Researcher: Which surface of the target does this nanobody cover? The target is holo-[acyl-carrier-protein] synthase from Tenericutes bacterium ADurb.BinA155.

Target sequence: MAIGCDIVKMSRIKTDPDFVALILSEKEQAIYATRHNKIEFLAGHFAAKEAFLKALGTGLAGAPLKTIEILYQETGAPYIVYNKQQYAVSISHDGEYAMAVVTL

Starting nanobody: QVQLVESGGGLVQAGDSLTLSCAASGRTFEVNSIGWFRQHPGKEREFVASINLRDGRTYYADSVKGRFTISRDDVKNMVYLQMNSLKPEDTAVYYCAAEEFSTVYFHVLFYSYWGQGTQVTVSS

This is the structural model for those sequences.
């Protein structure tokens, strides 16, 4: 079992379309469009994907972040989809920061 | 708010070694990692190597793994790229760049601070 975590300062998150498309898949962008707090959503997804990459331990230079999808169950609970497999993730926010923990 | 200055580029022969230096100054306490990118003539900048300033972890592009080594001197705020067994395809302008995102996805859009670049030319 591998664990990864990441913490992101929300003030560093950009909402430019190019930046959003770098981080989010088309499915994630559809969810993003429905959310009021764009920065919080992006920060949480970025933290989750970075935590996933850290758990993999390979330093995925070249692996696109948008291929690591953060999607939501009907309950609102997030999960990761990557290479047609699902992984556990927990995301938390506190005003200035978002953090995520991922297990493989 | 962070200034990066590269040095150490030049003209060398294939098989030679060269060390690039990146001097960081200004508000460096928020920088998570410093890395090297390179730009071949007519191409986009590509990732070369990165070092995380907090935990010392290093990352390399596949094309340079085993030949290049990134290191740091925290006292001097210097980051070095030791380039061994240089090939003509290593010819490029090398840029030092800094990011504050804590990313292990090394895309140019995450890097807020860039040096002016230093030319490395490897002749056959």
């Amino acid at each position: 079992m591998a664990i990864g975590c990441d913490i992101v300062k929300m003030s560093r998150i950009k909402t430019d379309p190019d930046f959003v498309a770098l981080i989010l898949s088309e499915k994630e962008q559809a969810i993003y469009a429905t959310r009021h707090n764009k920065i919080e959503f992006l920060a949480g997804h970025f933290a989750a994907k970075e935590a996933f990459l850290k758990a993999l331990g390979t330093g995925l230079a070249g692996a696109p972040l948008k291929t690591i999808e953060i999607l939501y169950q009907e309950t609102g609970a997030p999960y990761i989809v990557y290479n047609k497999q699902q992984y556990a993730v927990s995301i938390s926010h506190d005003g200035e920061y978002a953090m995520a923990v991922v297990t493989l | 708010q962070v200034q990066l200055v590269e040095s150490g580029g030049g003209l060398v022969q294939a098989g030679d070694s060269l060390t690039l230096s990146c001097a960081a100054s200004g508000r460096t306490f928020e920088v998570n990692s410093i890395g090297w990118f390179r730009q071949h003539p007519g191409k986009e900048r590509e990732f070369v190597a990165s070092i995380n300033l907090r935990d010392g972890r290093t990352y390399y592009a596949d094309s340079v793994k085993g030949r290049f080594t990134i290191s740091r001197d925290d006292v001097k705020n210097m980051v070095y790229l030791q380039m061994n067994s240089l090939k003509p395809e290593d010819t490029a302008v090398y840029y030092c760049a800094a990011e504050e995102f804590s990313t292990v996805y090394f895309h140019v859009l995450f890097y807020s601070y860039w040096g002016q670049g230093t030319q490395v030319t490897v002749s056959s």

Modeller: Mainly through CDR3, it covers the target's hydrophobic F19, L22, F46 and L65, charged D6, R12, E50 and K54, and the loop around G59. Numbering runs sequentially along each chain, without an antibody scheme. All structures and outcomes here are computed, so real binding may differ.

Researcher: The first round is E100Q, in CDR3. Is it predicted to bind more strongly?

Modeller: No, it appears comparable. Glutamine gives up the salt bridge to target R12 but keeps the packing and backbone hydrogen bond, so the charge seems dispensable. The starting design remains the current lead.

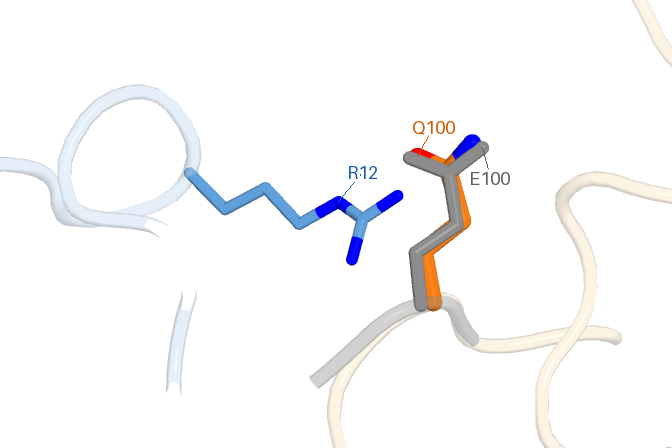
E100Q beside target R12, with the old side chain gray, the new one orange and target residues blue. Only one of the repeated predictions is pictured each time, with dashes for its possible hydrogen bonds; the discussion ignores those that don't recur across predictions.

Researcher: Does Y59L/F101D/Y105L enhance binding?

Modeller: No, predicted binding falls, and the variant has no reliable placement. In the current lead, CDR2's Y59 rests on target G59, while CDR3's F101 packs against target R12, F19 and F46, and Y105 against L22, A63, P64 and L65. Losing aromatic surface could explain it, but no single change can be blamed.

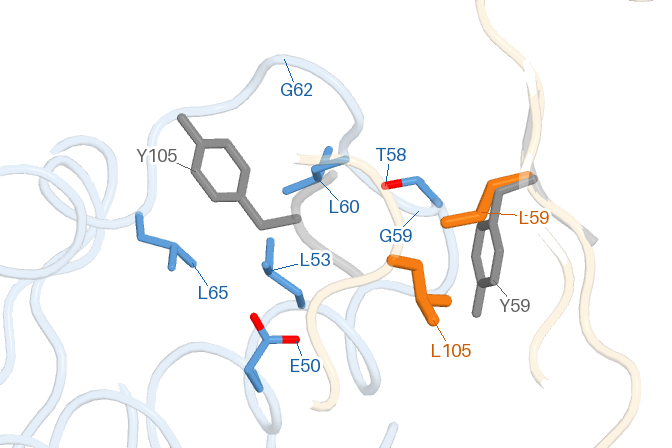
Y105L and Y59L, laid onto the earlier design's pose, near target E50, G59, L60 and L65.

Researcher: Is F101M harmful or helpful?

Modeller: Neither, the model suggests. Methionine reaches the same target residues, R12, F19 and F46, so a flexible hydrophobic chain can apparently replace the ring. The current lead keeps F101.

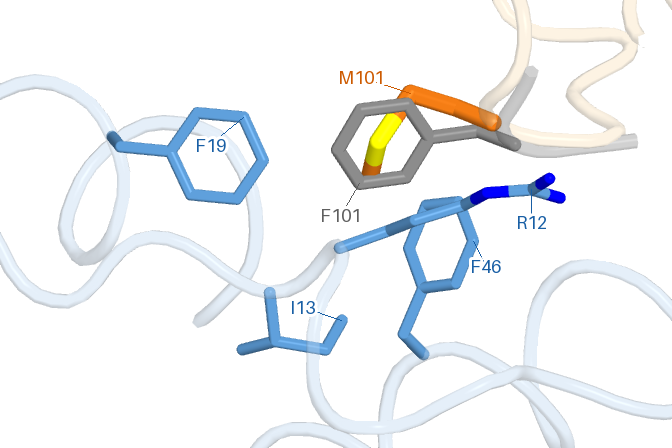
F101M with target R12, I13, F19 and F46.

Researcher: Does S112Y, late in CDR3, hurt binding?

Modeller: No, it is predicted to help. Serine makes no lasting contact, whereas tyrosine packs on target K14 and hydrogen-bonds to the backbone of R12. Binder S102 also gains a backbone hydrogen bond to target K54. The longer side chain seems to bridge a gap, and this becomes the current lead.

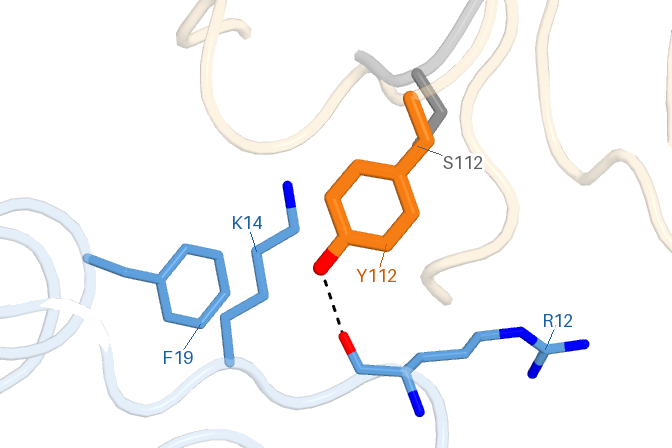
S112Y with target R12, K14 and F19.

Researcher: Is complex formation favoured or disfavoured by Y112D?

Modeller: Strongly disfavoured in the prediction, with no dependable pose. Aspartate might seem suited to target R12 and K14, but it probably lacks the reach and flat surface behind tyrosine's hydrogen bond and packing. Y112 stays.

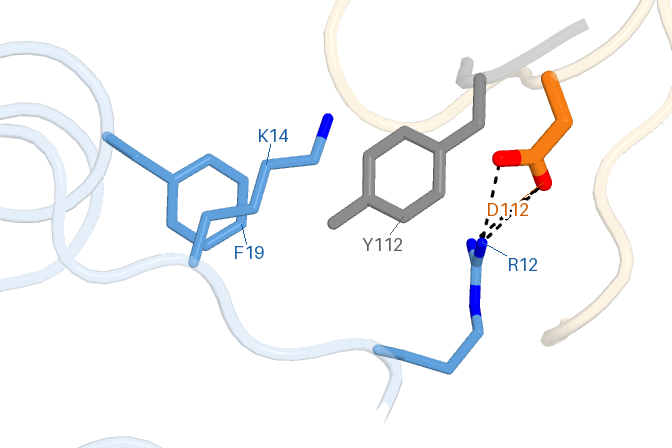
Y112D with target R12, K14 and F19.

Researcher: Is the CDR3 variant E100P/Y105N/F106L predicted to bind more strongly?

Modeller: No, it looks similar. Proline still packs on target R12 but loses the salt bridge and backbone hydrogen bond. N105 trades target L22, P64 and L65 for L60, and position 106 only grazes the target either way. Binder E30 loses its salt bridge too. The contacts don't explain why this costs so little, and the current lead stands.

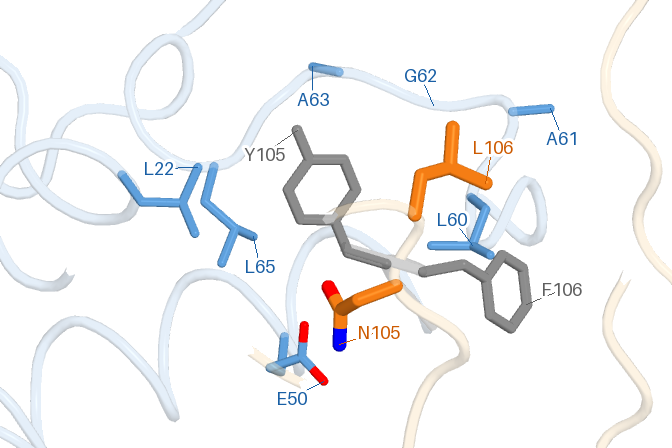
Y105N and F106L near target L22, E50, L60 and L65.

Researcher: Does R57M, in CDR2, enhance binding?

Modeller: No, predicted binding is unaltered. Neither side chain holds a steady contact with the target in this design, which probably explains it. The binder keeps R57.

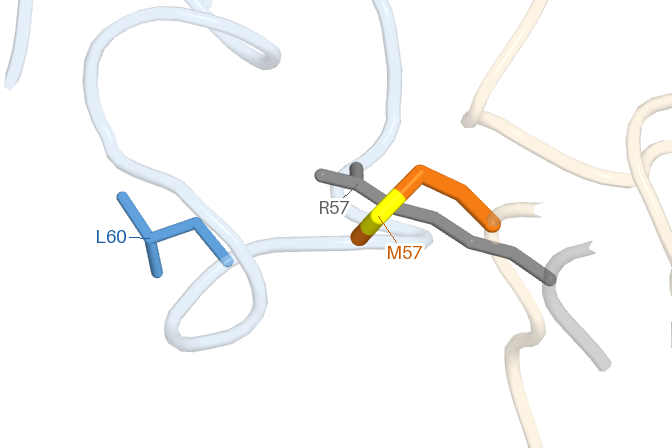
R57M near target L60.

Researcher: Is F101Q harmful or helpful?

Modeller: Very harmful, by the prediction, which no longer settles on a pose. F101 lies against target V8, R12 and F46 in the current lead. Glutamine is close in size to the tolerated methionine, so its polar amide is the likely problem. The change is dropped.

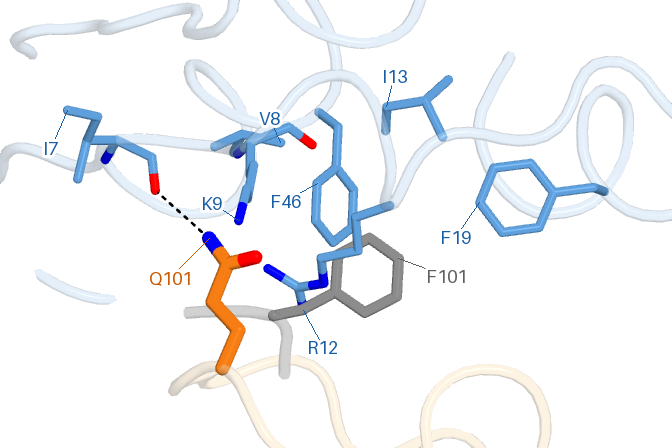
F101Q with target V8, R12, F19 and F46.

Researcher: Does T103V, in CDR3, hurt binding?

Modeller: No, it greatly improves predicted binding. Swapping a hydroxyl for a methyl exchanges a hydrogen bond to target E50 for packing on E50 and L53. Binder S102 and Y105 now hydrogen-bond to E50, and Y105 gains target F46, although V104 loses its hold on E50 and L53, and S102 its backbone bond to K54. The site seems to prefer a nonpolar group while neighbours satisfy the carboxylate. This is the new current lead.

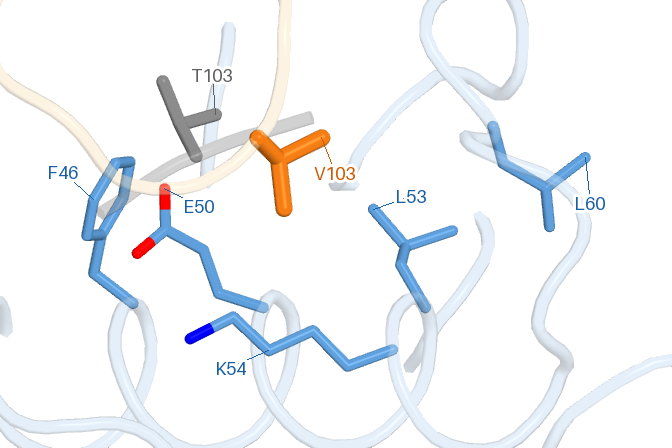
T103V with target F46, E50, L53, K54 and L60.

Researcher: Is complex formation favoured or disfavoured by F29D/E99L/E100Q?

Modeller: Favoured, in the model, and all are carried forward. Positions 29 in CDR1 and 99 in CDR3 have no steady target contact before or after. Q100 packs on target R12 without the salt bridge, and binder L109 loses target F19. These contacts don't account for the gain, and although E100Q alone was neutral earlier, the credit cannot be assigned.

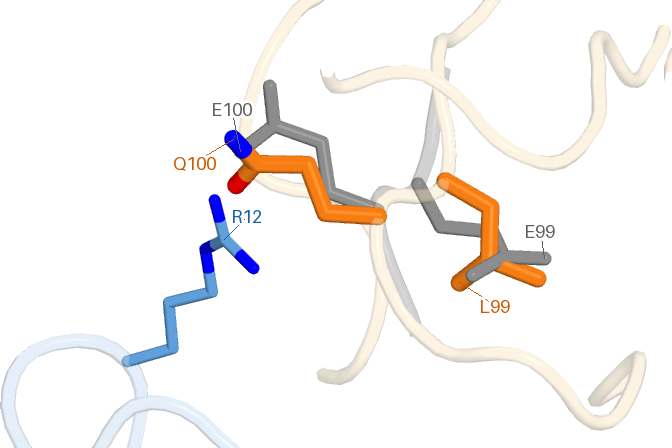
E100Q and E99L near target R12.

Researcher: Is F110M, in CDR3, predicted to bind more strongly?

Modeller: No, far more weakly. Methionine keeps target F19, L22 and F46 but loses L65. Binder S102 also loses its hydrogen bonds to target D6 and E50, and new backbone bonds from Q100 and V104 apparently don't compensate. The rigid ring probably fills this hollow better and steadies the loop, so F110 stays.

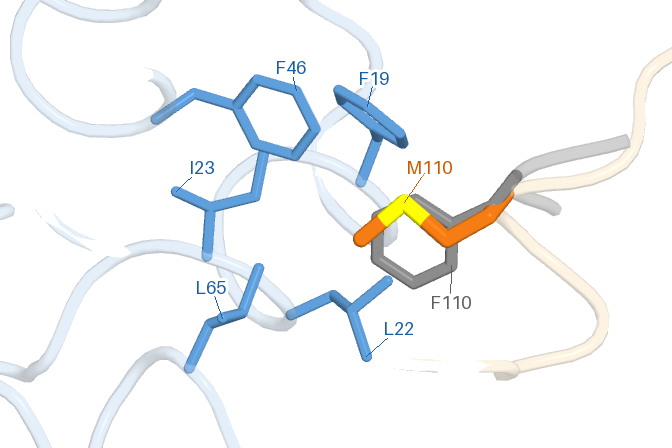
F110M with target F19, L22, F46 and L65.

Researcher: Does E30R/F106L/Y112F enhance binding?

Modeller: No, it reduces predicted binding. In CDR1, R30 replaces a salt bridge to target R12 with a positive charge near K9 and R12. L106 only brushes target L60, and F112 keeps K14 but lacks the hydroxyl that bonded to R12's backbone. Repulsion and the missing hydroxyl are both plausible causes. The current lead is unchanged.

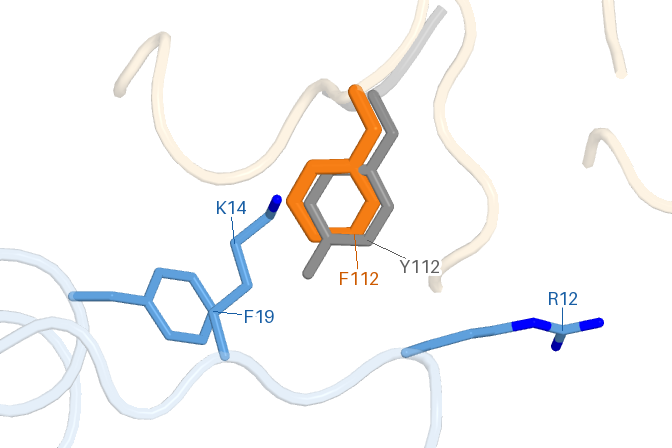
Y112F with target R12, K14 and F19.

Researcher: Is F106I harmful or helpful?

Modeller: Neither, as modelled. Isoleucine makes only glancing contact with target L60, where phenylalanine packs, and binder V103 loses L60 too. That packing seems to matter little. F106 is retained.

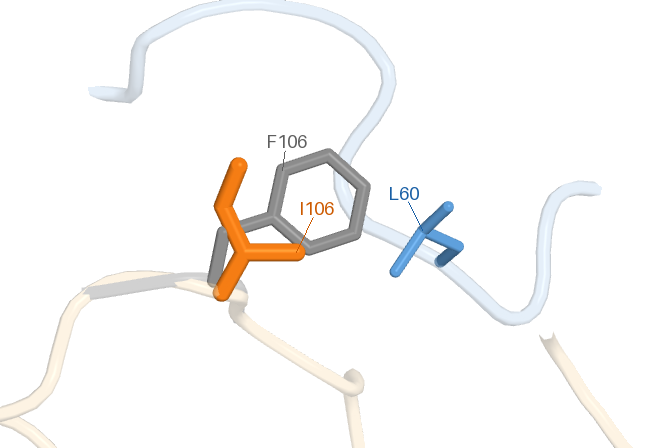
F106I beside target L60.

Researcher: Does Y59D/F101L/L109W hurt binding?

Modeller: Yes, severely in the prediction, leaving no trustworthy pose. In the current lead, binder Y59 hydrogen-bonds to target T58's backbone and packs on G59 and L60. F101 packs on target R12 and F46, and CDR3's L109 on D18 and L22. Lost packing or crowding by tryptophan could be responsible, and the set is discarded.

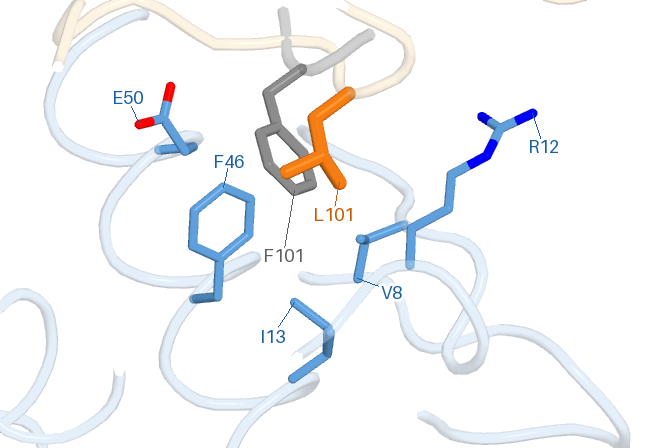
F101L with target V8, R12, F46 and E50.

Researcher: Is complex formation favoured or disfavoured by V103I?

Modeller: Neither, it is expected to be unaffected. Isoleucine keeps target E50, L53, L60 and A61, and trades K54 for G59. There seems to be room for the extra carbon but no reward, so V103 stays.

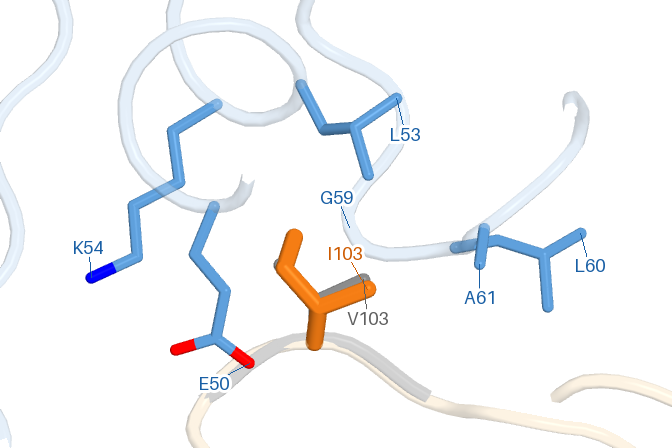
V103I with target E50, L53, K54, G59, L60 and A61.

Researcher: Is R57I/F110I/Y112I predicted to bind more strongly?

Modeller: No, much more weakly, and its placement is uncertain. By now binder R57 hydrogen-bonds to the backbone of target G57 and T58, which an isoleucine side chain cannot do. The variant also removes F110's ring from the hydrophobic hollow and Y112's from target R12 and K14. Earlier rounds make those rings suspects, without isolating either here. The current lead holds.

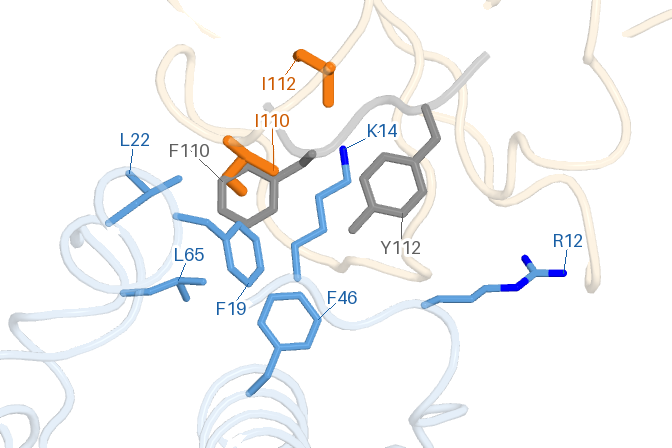
F110I and Y112I with target R12, K14, F19, L22, F46 and L65.

Researcher: Does L109D enhance binding?

Modeller: No, predicted binding is about the same. Leucine packs on target D18 and L22, aspartate on F19 and L22, and binder F101 gains target I13. Position 109 may be exposed enough to tolerate a charge. The change is not kept.

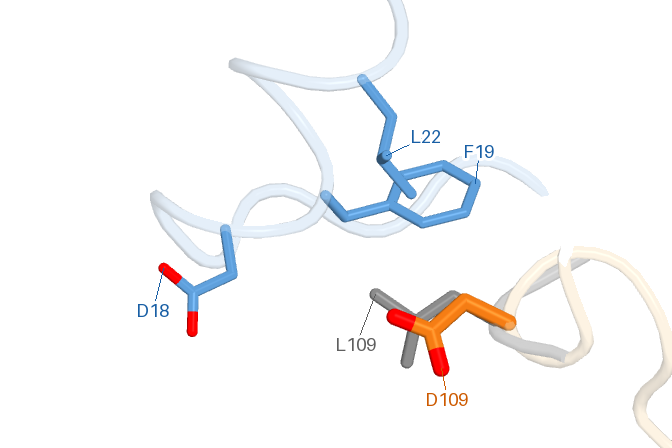
L109D with target D18, F19 and L22.

Researcher: Which design is best overall?

Modeller: The one carrying F29D/E99L/E100Q/T103V/S112Y, which has a confidently modelled interface and is predicted to bind far better than the start.

Final nanobody: QVQLVESGGGLVQAGDSLTLSCAASGRTDEVNSIGWFRQHPGKEREFVASINLRDGRTYYADSVKGRFTISRDDVKNMVYLQMNSLKPEDTAVYYCAALQFSVVYFHVLFYYYWGQGTQVTVSS

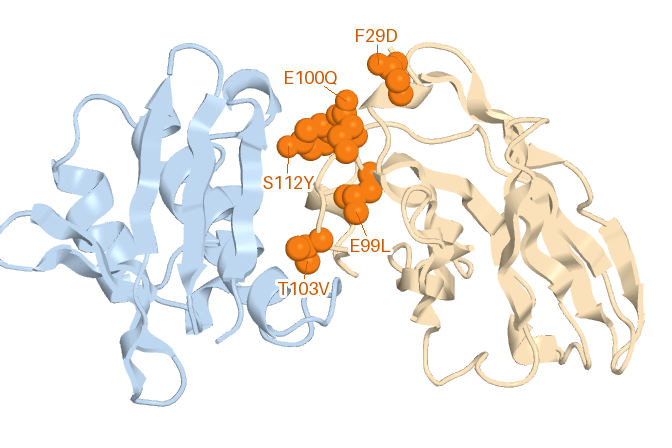
The whole final complex, with the target pale blue, the binder pale orange and side chains that differ from the start as orange spheres.

Researcher: What does this target want from a binder?

Modeller: The predictions favour hydrophobic anchors in CDR3: phenylalanine at 110 against target F19, L22, F46 and L65, phenylalanine or methionine at 101 against R12 and F46, and valine or isoleucine at 103 beside E50 and L53. They also favour tyrosine at 112, reaching target K14 and the backbone of R12.

Around these, binder S102 hydrogen-bonds to target D6, E50 and K54, E30 pairs with target R12, and CDR2's R57 and Y59 meet the target's G57 to L60 loop. None of these is shown to be essential on its own. Binder positions 100, 106 and 109 look tolerant.

The predictions argue against a polar side chain at 101, threonine at 103, methionine at 110, and serine or aspartate at 112. More tentatively, they discourage a positive charge at 30, facing the target's K9 and R12.